# Substitutions in an antibody Fv against a Bacteroidaceae RNA-binding protein

The target, an RNA-binding protein from Bacteroidaceae, possibly a single domain: MELSVKDRLYLPTFLPARGNFKEFNLKKEILRKIAIGDEERKTINLRENAEDKRIEWDVEKEHPLEVEFSADEMAYWKI

The starting Fv, numbered sequentially along its heavy (HC) and light (LC) chains: VH: EVKLLESGGGLVQPGGSLKLSCAASGFTFNDFLMNWVRQAPGKGLEWIGEIAPNDGTTNYTPSLKDKFIISRDNAKNTLYLQMIKVRSEDTALYYCVRKSLLSRGGLSWGQGTLVTVSA VL: QAVVTQESALTTSPGETVTLTCRSSTGALTPGQYLNWVQEKPDHLFTGLIGGTSNRMPGVPARFSGSLIGDKAALTITGAQTEDEAIYFCALDYNLRLVFGGGTKLTVL

Predicted complex (target, then binder):
């Protein structure tokens, strides 16, 4: 599936805070797959606006992330 | 079937306040971004703001942030818009708009509620 | 700050194919910048048509399709019908804001 930068910023906030060992490992793998790395942060100029502390980036420079989730990861996230 | 029903519109004097409601049904309200959009007579669409389902984080069109307060009650499946010190330019149809959390999802619209600001 | 631009008006005839376009002031639209299309009918009745640039919403007729063409997003109506006479808005997600175009009035004669 394809995810935008906005999706990758919002989706982590919907993962359950608690879980068993299997669920914790699923969460960790999901977060690793959707993370915005250092080189991507530079390319899109991901930053916090100093005035209102909102997250901004150069939307025209982003590219969709092509990512595959396992069946267990899909079920865990309910996506 | 997704249903969004706005209410609370009407005639209000300049400087007054008004609180709009949107009753939602036919979907899991807690899974969606909710939005307010308005259309003034003879004008295009203006996005007012959004509210996140999880923590209630709001984002507004910057010029409107001090004029409106968006809130939601997830237990009642209801979205709210508090209008503050209204002016004549706030006369518009006000729409409740559901947006998917994923950017690939579309927009679902209510029928709107009319707010008329008249001296 | 992004400005979204659409044709102000287009005219077509029943059975013809018509394409409406949507452009951003910030540059060429890319697959990572998802567009929404919305139809406004009398009296101010709004219906979502397309999400994610190309994903038709449930109940929307198959004659409506969304795509990227060159630098722009496009809404194509293949075999326009008289009931398709409406105003069409596109909307862009930009920096956690939703930005609407000015709308295109489509006349079907």
């Amino acid at each position: 599936m394809e995810l935008s930068v906005k999706d990758r910023l919002y989706l982590p906030t919907f993962l359950p805070a608690r879980g068993n060992f299997k669920e914790f490992n699923l969460k960790k793998e999901i977060l690793r797959k959707i993370a915005i790395g250092d080189e991507e942060r530079k390319t899109i100029n991901l930053r916090e606006n100093a005035e209102d502390k909102r997250i901004e980036w150069d939307v025209e420079k982003e590219h969709p992330l092509e990512v595959e989730f396992s069946a267990d990861e899909m079920a865990y996230w309910k996506i | 079937e997704v249903k969004l029903l706005e209410s609370g519109g009407g005639l209000v004097q300049p400087g007054g306040s008004l609180k709009l409601s949107c009753a939602a049904s036919g979907f899991t309200f807690n899974d969606f971004l909710m939005n307010w959009v308005r259309q003034a007579p003879g004008k295009g669409l203006e996005w007012i703001g959004e509210i996140a389902p999880n923590d209630g984080t709001t984002n507004y069109t910057p010029s409107l942030k001090d004029k409106f307060i968006i809130s939601r009650d997830n237990a009642k499946n209801t979205l709210y818009l508090q209008m503050i010190k209204v002016r004549s330019e706030d006369t518009a149809l006000y729409y409740c708009v559901r947006k998917s959390l994923l950017s690939r999802g579309g927009l679902s619209w209510g029928q709107g509620t009319l707010v008329t600001v008249s001296a | 700050q992004a400005v979204v631009t659409q044709e102000s008006a287009l005219t077509t005839s029943p059975g013809e194919t018509v394409t409406l376009t949507c452009r951003s002031s910030t540059g060429a639209l890319t697959p990572g910048q998802y567009l929404n299309w919305v139809q406004e009918k009398p009296d101010h009745l709004f219906t979502g048509l397309i999400g994610g640039t190309s994903n038709r919403m449930p109940g929307v007729p198959a004659r409506f399709s969304g795509s990227l063409i060159g630098d722009k997003a496009a809404l194509t109506i293949t075999g326009a019908q008289t009931e398709d006479e409406a105003i069409y808005f596109c909307a862009l997600d930009y920096n956690l804001r939703l930005v609407f175009g000015g709308g295109t009035k489509l006349t079907v004669l």

Nothing here was measured in a laboratory; all structures and effects on binding are computed predictions.

## Round 1: HC P to L at position 53, LC G to R at position 32

This pair came out behind the parent, our best design so far, in the prediction. HC P53 in CDR-H2 had rested against target F14, while LC G32 in CDR-L1 grazed target S4, E62 and P64. The variant could not be placed reliably, so we could blame neither substitution alone, and the parent stayed.

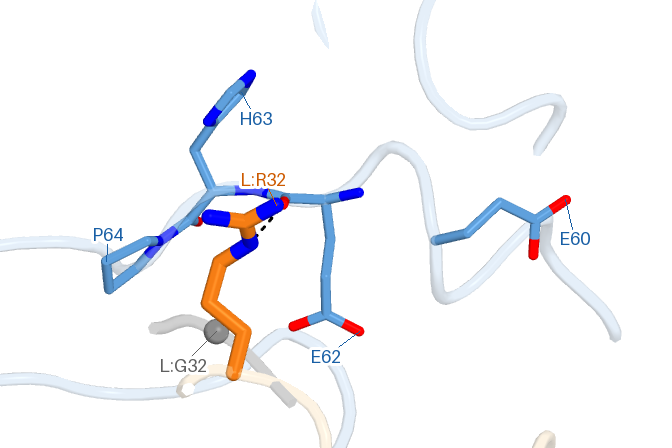
LC G to R at position 32 near target E60, E62, H63 and P64, with the old side chain gray, the new one orange and target residues blue. Only one of the repeated predictions is pictured each time, with dashes for its possible hydrogen bonds; the discussion ignores those that don't recur across predictions.

## Round 2: HC R to I at position 104

The calculation was indifferent to this substitution. HC R104 in CDR-H3 had only brushed target E2, which suggested that its charge contributed little. The variant's pose was uncertain, however, and arginine stayed.

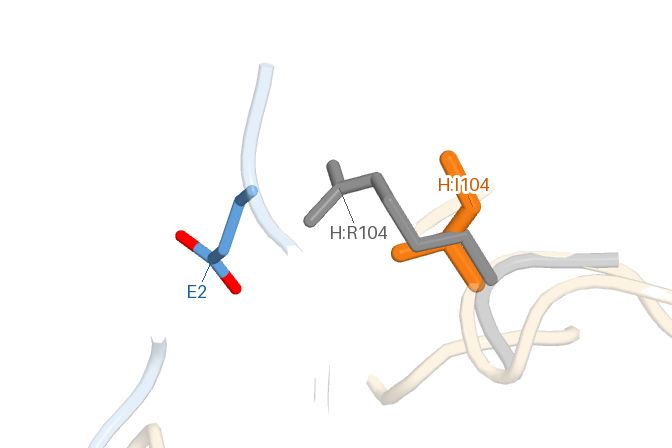
HC R to I at position 104 beside target E2.

## Round 3: HC A to P at position 52

With proline, the modelled interface improved, and we had a new parent. HC A52 in CDR-H2 had made no lasting contact, whereas proline packed against target Y10. Its ring probably suited that aromatic surface and may have stiffened the loop. The gain came even though HC N54 lost its packing with target F14, and HC L102 with target L11.

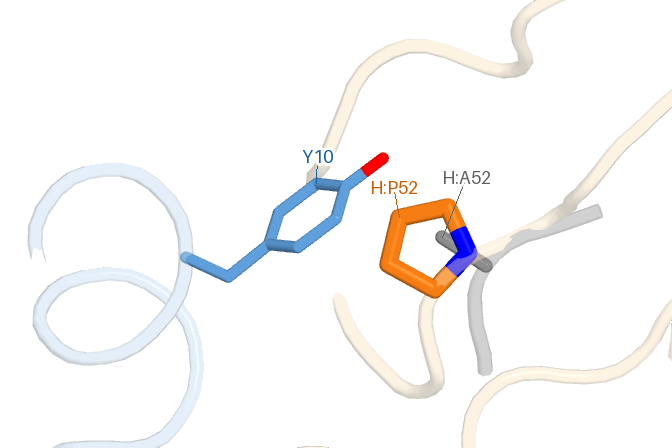
HC A to P at position 52 beside target Y10.

## Round 4: LC Y to R at position 94

Arginine was strongly disfavored by the calculation and was dropped. LC Y94 in CDR-L3 had done double duty, lying against target V59 and hydrogen-bonding to target E60. You might expect arginine to suit a glutamate, but no dependable pose emerged. Perhaps a flexible, charged chain could not replace the ring against the valine.

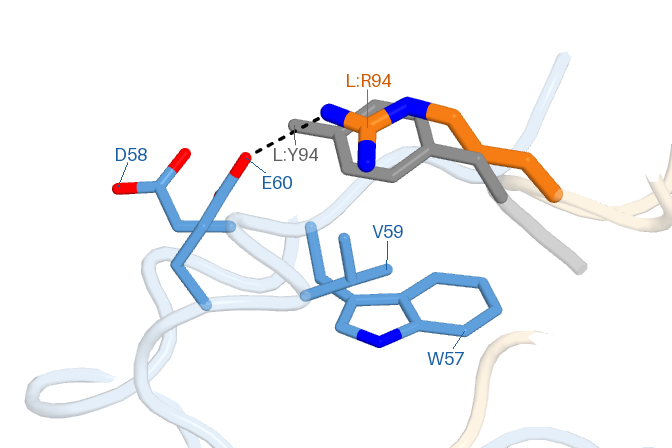
LC Y to R at position 94 near target W57, D58, V59 and E60.

## Round 5: HC E to I at position 50, LC A to S at position 28

Together these underperformed badly in silico, leaving the parent in place. HC E50 in CDR-H2 had formed a salt bridge with target K6 and a hydrogen bond to target Y10, and isoleucine could supply neither. LC A28 in CDR-L1 had no regular partner. The lost glutamate was thus the likelier cause, though it was not tested alone and the pose was unresolved.

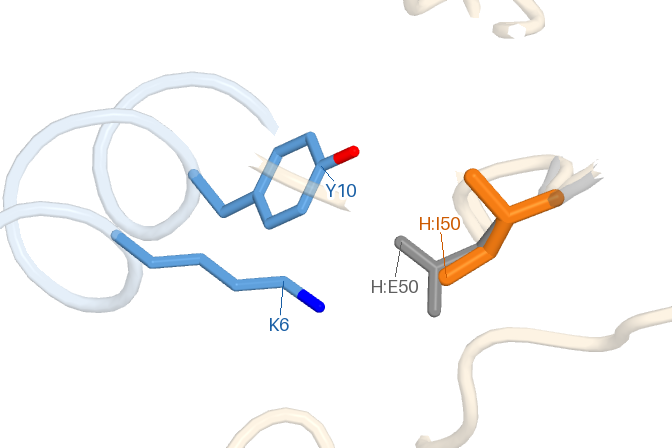
HC E to I at position 50, overlaid on the parent's pose, near target K6 and Y10.

## Round 6: HC L to N at position 101

Predicted binding held level, and leucine stayed. HC L101 in CDR-H3 had lain across target Y10, L11 and F14, the greasy face of a helix. Polar asparagine retained only F14, while HC P52 picked up target T13, possibly in compensation.

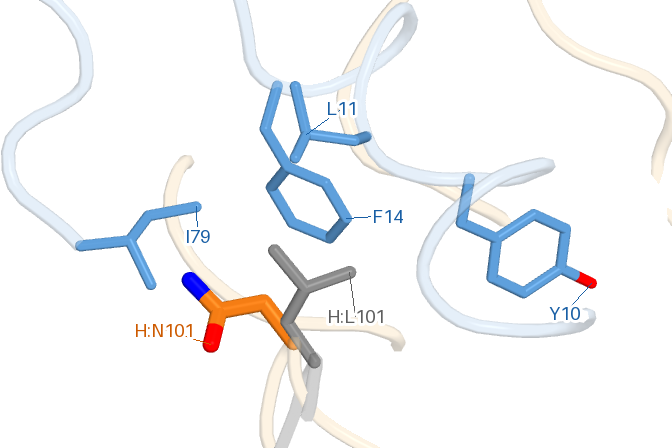
HC L to N at position 101 near target Y10, L11, F14 and I79.

## Round 7: HC N to G at position 59, HC S to T at position 103

The pair tied with the parent in the prediction and was not kept. Glycine gave up the hydrogen bond from HC N59, in CDR-H2, to target Y10. In CDR-H3, threonine kept a hydroxyl and preserved the bonds of HC S103 to target S4 and D7. A new salt bridge between LC R97 and target D52 may have offset the loss.

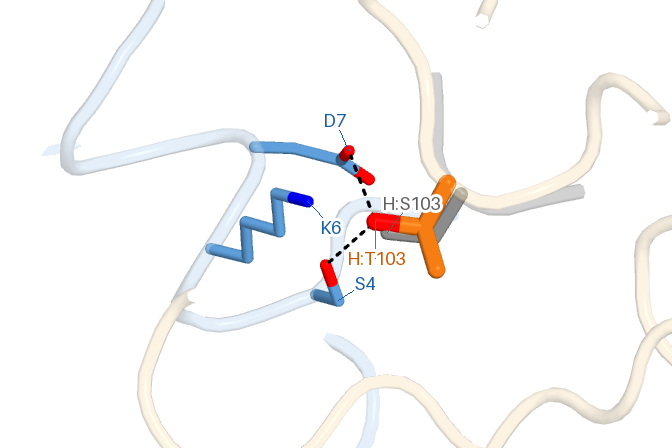
HC S to T at position 103 near target S4, K6 and D7.

## Round 8: HC L to I at position 33, LC Y to A at position 34

Here the modelled interface deteriorated, so the parent stood. HC L33 in CDR-H1 had packed against target Y10, and LC Y34 in CDR-L1 against target S4. Moving a branch point or removing a ring could each have loosened the fit, but without a trustworthy pose we could not tell.

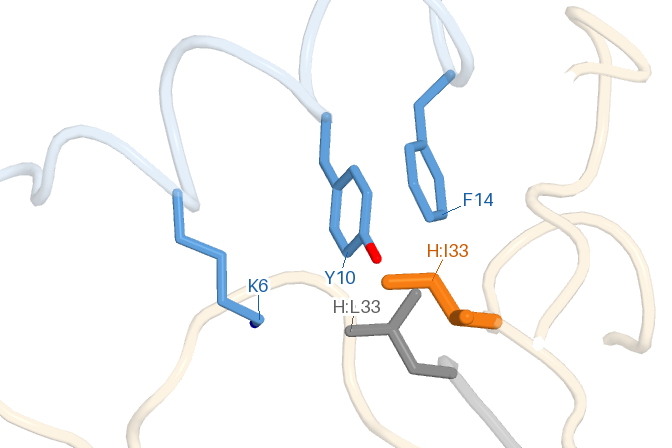
HC L to I at position 33 near target K6, Y10 and F14.

## Round 9: LC Y to N at position 34, LC D to E at position 93

The calculation showed no real preference, and neither substitution went forward. Asparagine lost the contact between LC Y34 and target S4. In CDR-L3, the longer LC E93 maintained the salt bridge to target K6 and also packed against it. Meanwhile, CDR-H2 gained contacts with target Y10 and T13. Apparently, the tyrosine was replaceable, and either acid could serve the lysine.

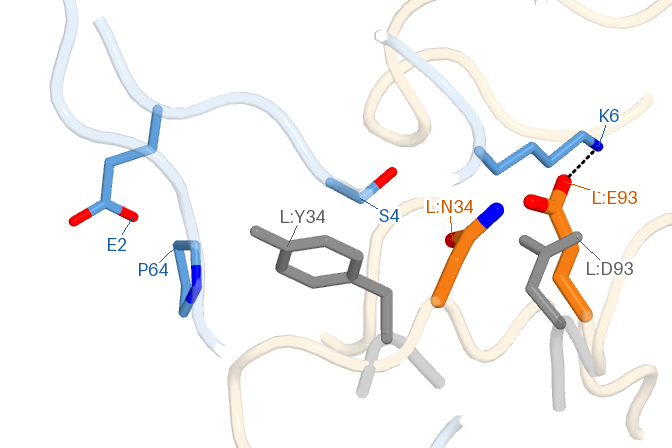
LC D to E at position 93 and Y to N at position 34 near target E2, S4, K6 and P64.

## Round 10: LC T to A at position 26, LC Y to Q at position 34

This variant performed much like the parent in silico and was set aside. LC position 26, in CDR-L1, skimmed target E60 before and after. LC Q34 hydrogen-bonded to target S4 and D7, but HC S103 lost its bonds to those same residues. It looked like an exchange of partners with no net gain.

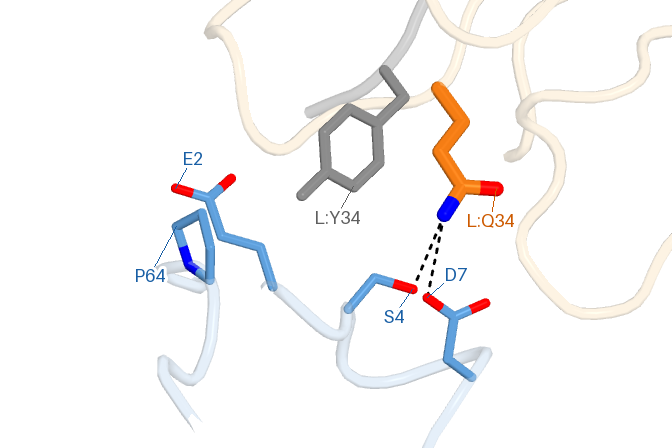
LC Y to Q at position 34 near target E2, S4, D7 and P64.

## Round 11: HC P to A at position 52, HC D to S at position 55

These CDR-H2 substitutions were predicted to diminish binding, and we kept the parent. The first removed the proline that sat against target Y10, while HC D55 had scarcely reached target T13. The result agreed with round 3, though an uncertain pose and the second substitution limited that inference.

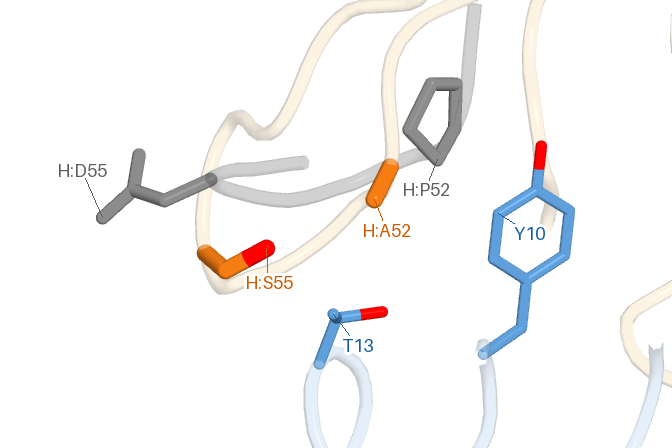
HC P to A at position 52 and D to S at position 55 near target Y10 and T13.

## Round 12: HC D to F at position 31, LC N to S at position 95

The modelled interface was neither better nor worse, so the parent remained. In CDR-H1, HC F31 packed against target F14 and K78, where aspartate had just grazed F14. In CDR-L3, LC S95 kept asparagine's hydrogen bond to the backbone of target W57 and shifted its packing from target E56 to W57. The contacts did not explain why the added ring brought no net benefit.

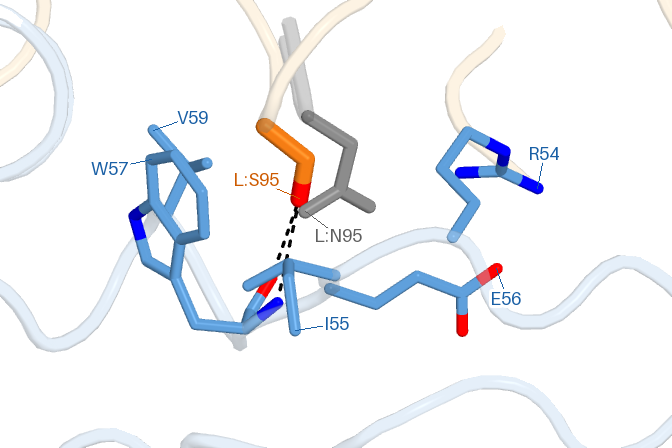
LC N to S at position 95 near target R54, I55, E56, W57 and V59.

## Round 13: HC L to F at position 102

Phenylalanine came out behind in the prediction and was not adopted. HC L102 in CDR-H3 had packed against target D7. The variant yielded no convincing pose, so we learned only that the larger ring was disfavored in this parent.

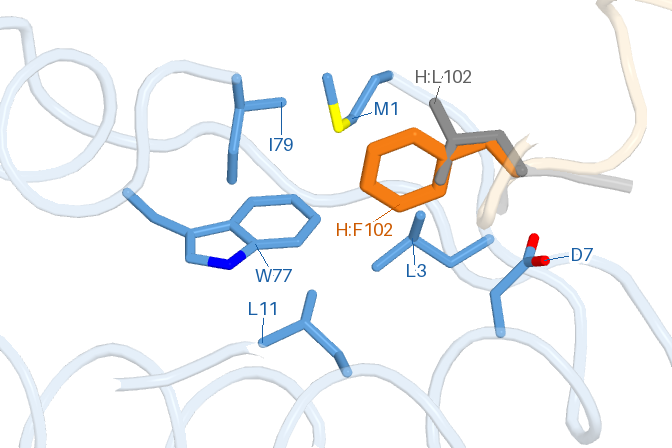
HC L to F at position 102 near target M1, L3, D7, L11, W77 and I79.

## Round 14: HC L to W at position 101

Tryptophan left predicted binding essentially unchanged, and leucine stayed. It kept target L11 and F14, gave up Y10, and reached L3, D7 and W77. Recall that asparagine also tied here. This position seemed tolerant, and a wider reach did not itself make a better design.

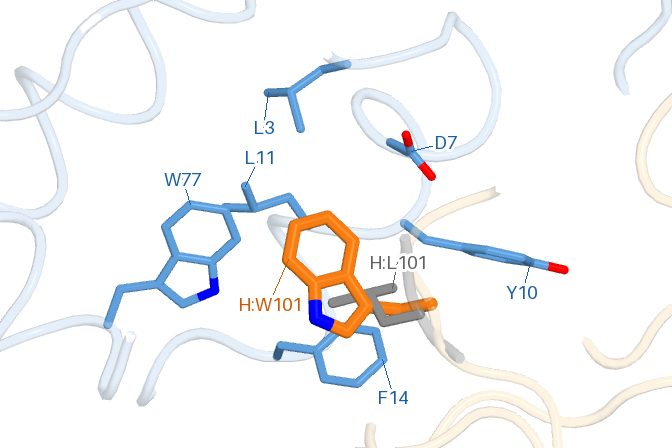
HC L to W at position 101 near target L3, D7, Y10, L11, F14 and W77.

## Round 15: HC K to E at position 99, LC N to S at position 95

This pair outperformed the parent by a wide margin in silico and replaced it. Look at the charges: HC K99 in CDR-H3 had sat close to target K6, positive against positive, and glutamate turned that into a salt bridge. LC S95 again engaged target W57 and added a backbone hydrogen bond to target R54. HC E50 and P52 gained packing with target Y10 and T13, respectively. Since the serine had appeared in a neutral pair in round 12, charge reversal was the likelier driver, although it was never isolated.

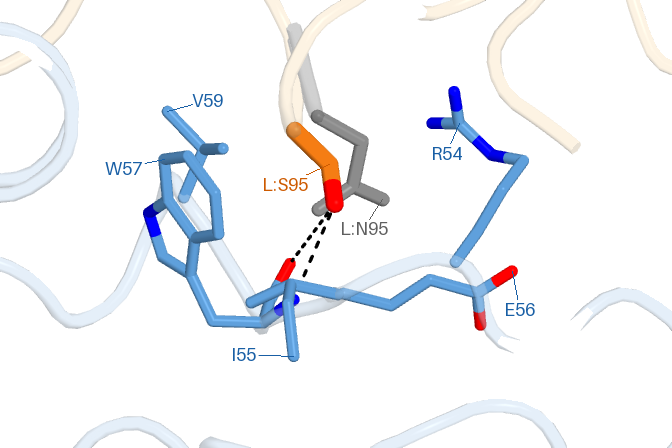
LC N to S at position 95 near target R54, I55, E56, W57 and V59.

## Round 16: HC L to F at position 102, LC Y to R at position 34

The combination was predicted to boost binding and became the parent. Where leucine had touched target D7, HC F102 also nestled among the hydrophobic target residues L3, L11, F14, W77 and I79, and its backbone hydrogen-bonded to D7. LC R34 traded packing on target S4 for a salt bridge with D7, and LC L96 gained a backbone hydrogen bond to target R54.

Remember that this same phenylalanine had lost in round 13. The arginine, the substitutions from round 15, or both may have made the difference.

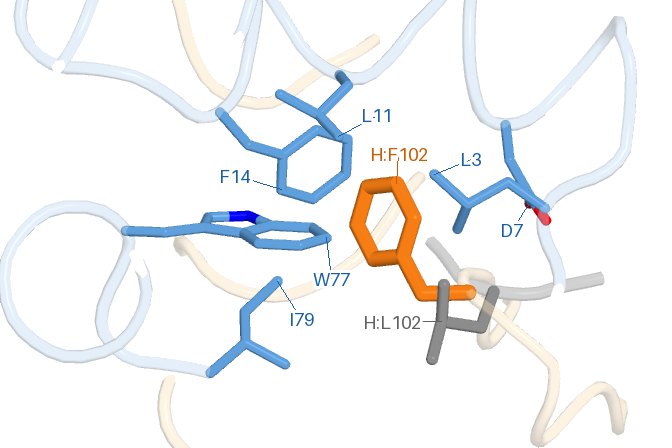
HC L to F at position 102 near target L3, D7, L11, F14, W77 and I79.

## Round 17: LC L to V at position 96

With valine, the modelled interface deteriorated sharply, so leucine stayed. LC V96 in CDR-L3 still touched target Y10 and W57, but leucine's backbone hydrogen bond to target R54 gave way to packing alone. HC L101 shifted from target K6 to L11, HC F102 lost target F14, and HC K65 gained packing with target D52. The shorter, beta-branched side chain may have disturbed how both chains sat.

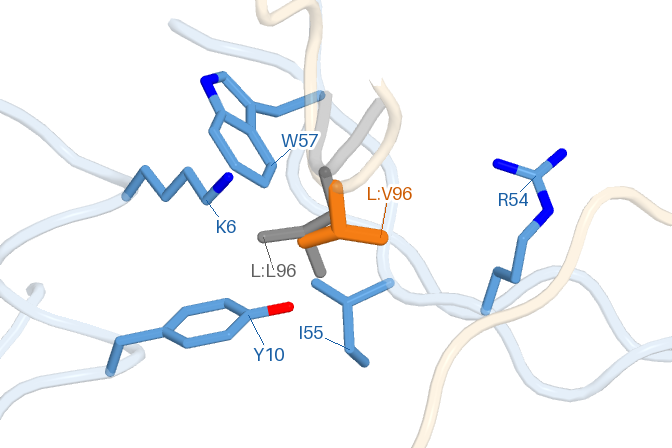
LC L to V at position 96 near target K6, Y10, R54, I55 and W57.

## Round 18: LC L to I at position 29, LC P to D at position 31

These CDR-L1 substitutions came out far behind in the prediction and were discarded. Neither original residue had a stable target contact in the parent, and afterwards LC D31 merely brushed target P64. Yet HC F102 lost its packing and hydrogen bond with target D7, HC L101 moved off target K6, and LC R34 came near that lysine's like charge. An altered loop shape was a plausible indirect cause.

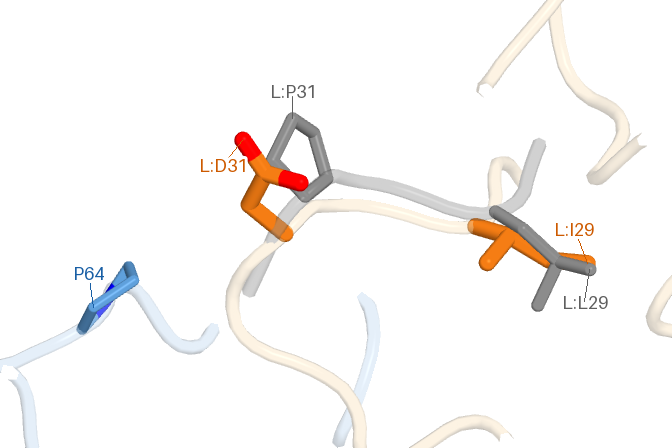
LC P to D at position 31 and L to I at position 29, with target P64.

## The resulting design

The best design came from round 16. It carried HC P52, E99 and F102 with LC R34 and S95, and it came out far ahead of the start in the prediction, with a confidently modelled interface.

Its sequences were: VH: EVKLLESGGGLVQPGGSLKLSCAASGFTFNDFLMNWVRQAPGKGLEWIGEIPPNDGTTNYTPSLKDKFIISRDNAKNTLYLQMIKVRSEDTALYYCVRESLFSRGGLSWGQGTLVTVSA VL: QAVVTQESALTTSPGETVTLTCRSSTGALTPGQRLNWVQEKPDHLFTGLIGGTSNRMPGVPARFSGSLIGDKAALTITGAQTEDEAIYFCALDYSLRLVFGGGTKLTVL

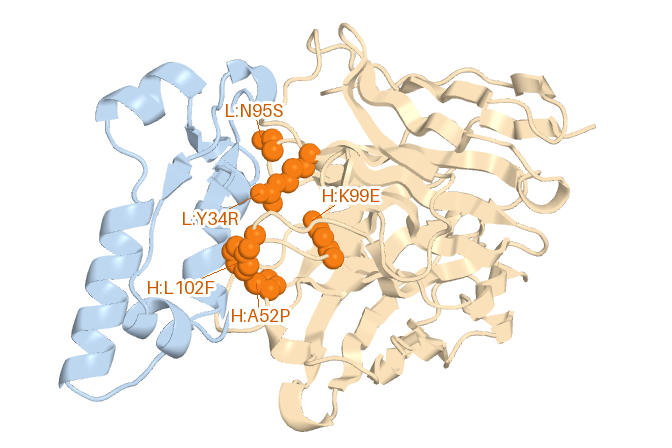
The whole final complex, with the target pale blue, the binder pale orange and side chains that differ from the start as orange spheres.

## What the predictions favored for this target

So, what did this target want? The predictions favored acids around target K6, at HC 50, HC 99 and LC 93, and a positive partner for target D7 at LC 34.

Along target Y10 and F14, they favored nonpolar packing from HC L33, P52 and P53, with HC 101 tolerating varied side chains. Phenylalanine at HC 102 suited the patch around target L3, L11, W77 and I79, but only in the company of the other late substitutions. From target R54 to E60, the favored CDR-L3 had tyrosine at LC 94, a small polar residue at LC 95 and leucine at LC 96.

The calculations argued against positive charge near target K6, arginine at LC 94 and valine at LC 96. Less directly, since these came in pairs, they warned against removing the acid at HC 50 or changing LC L29 and P31, even though those CDR-L1 residues made no steady contact in the best design.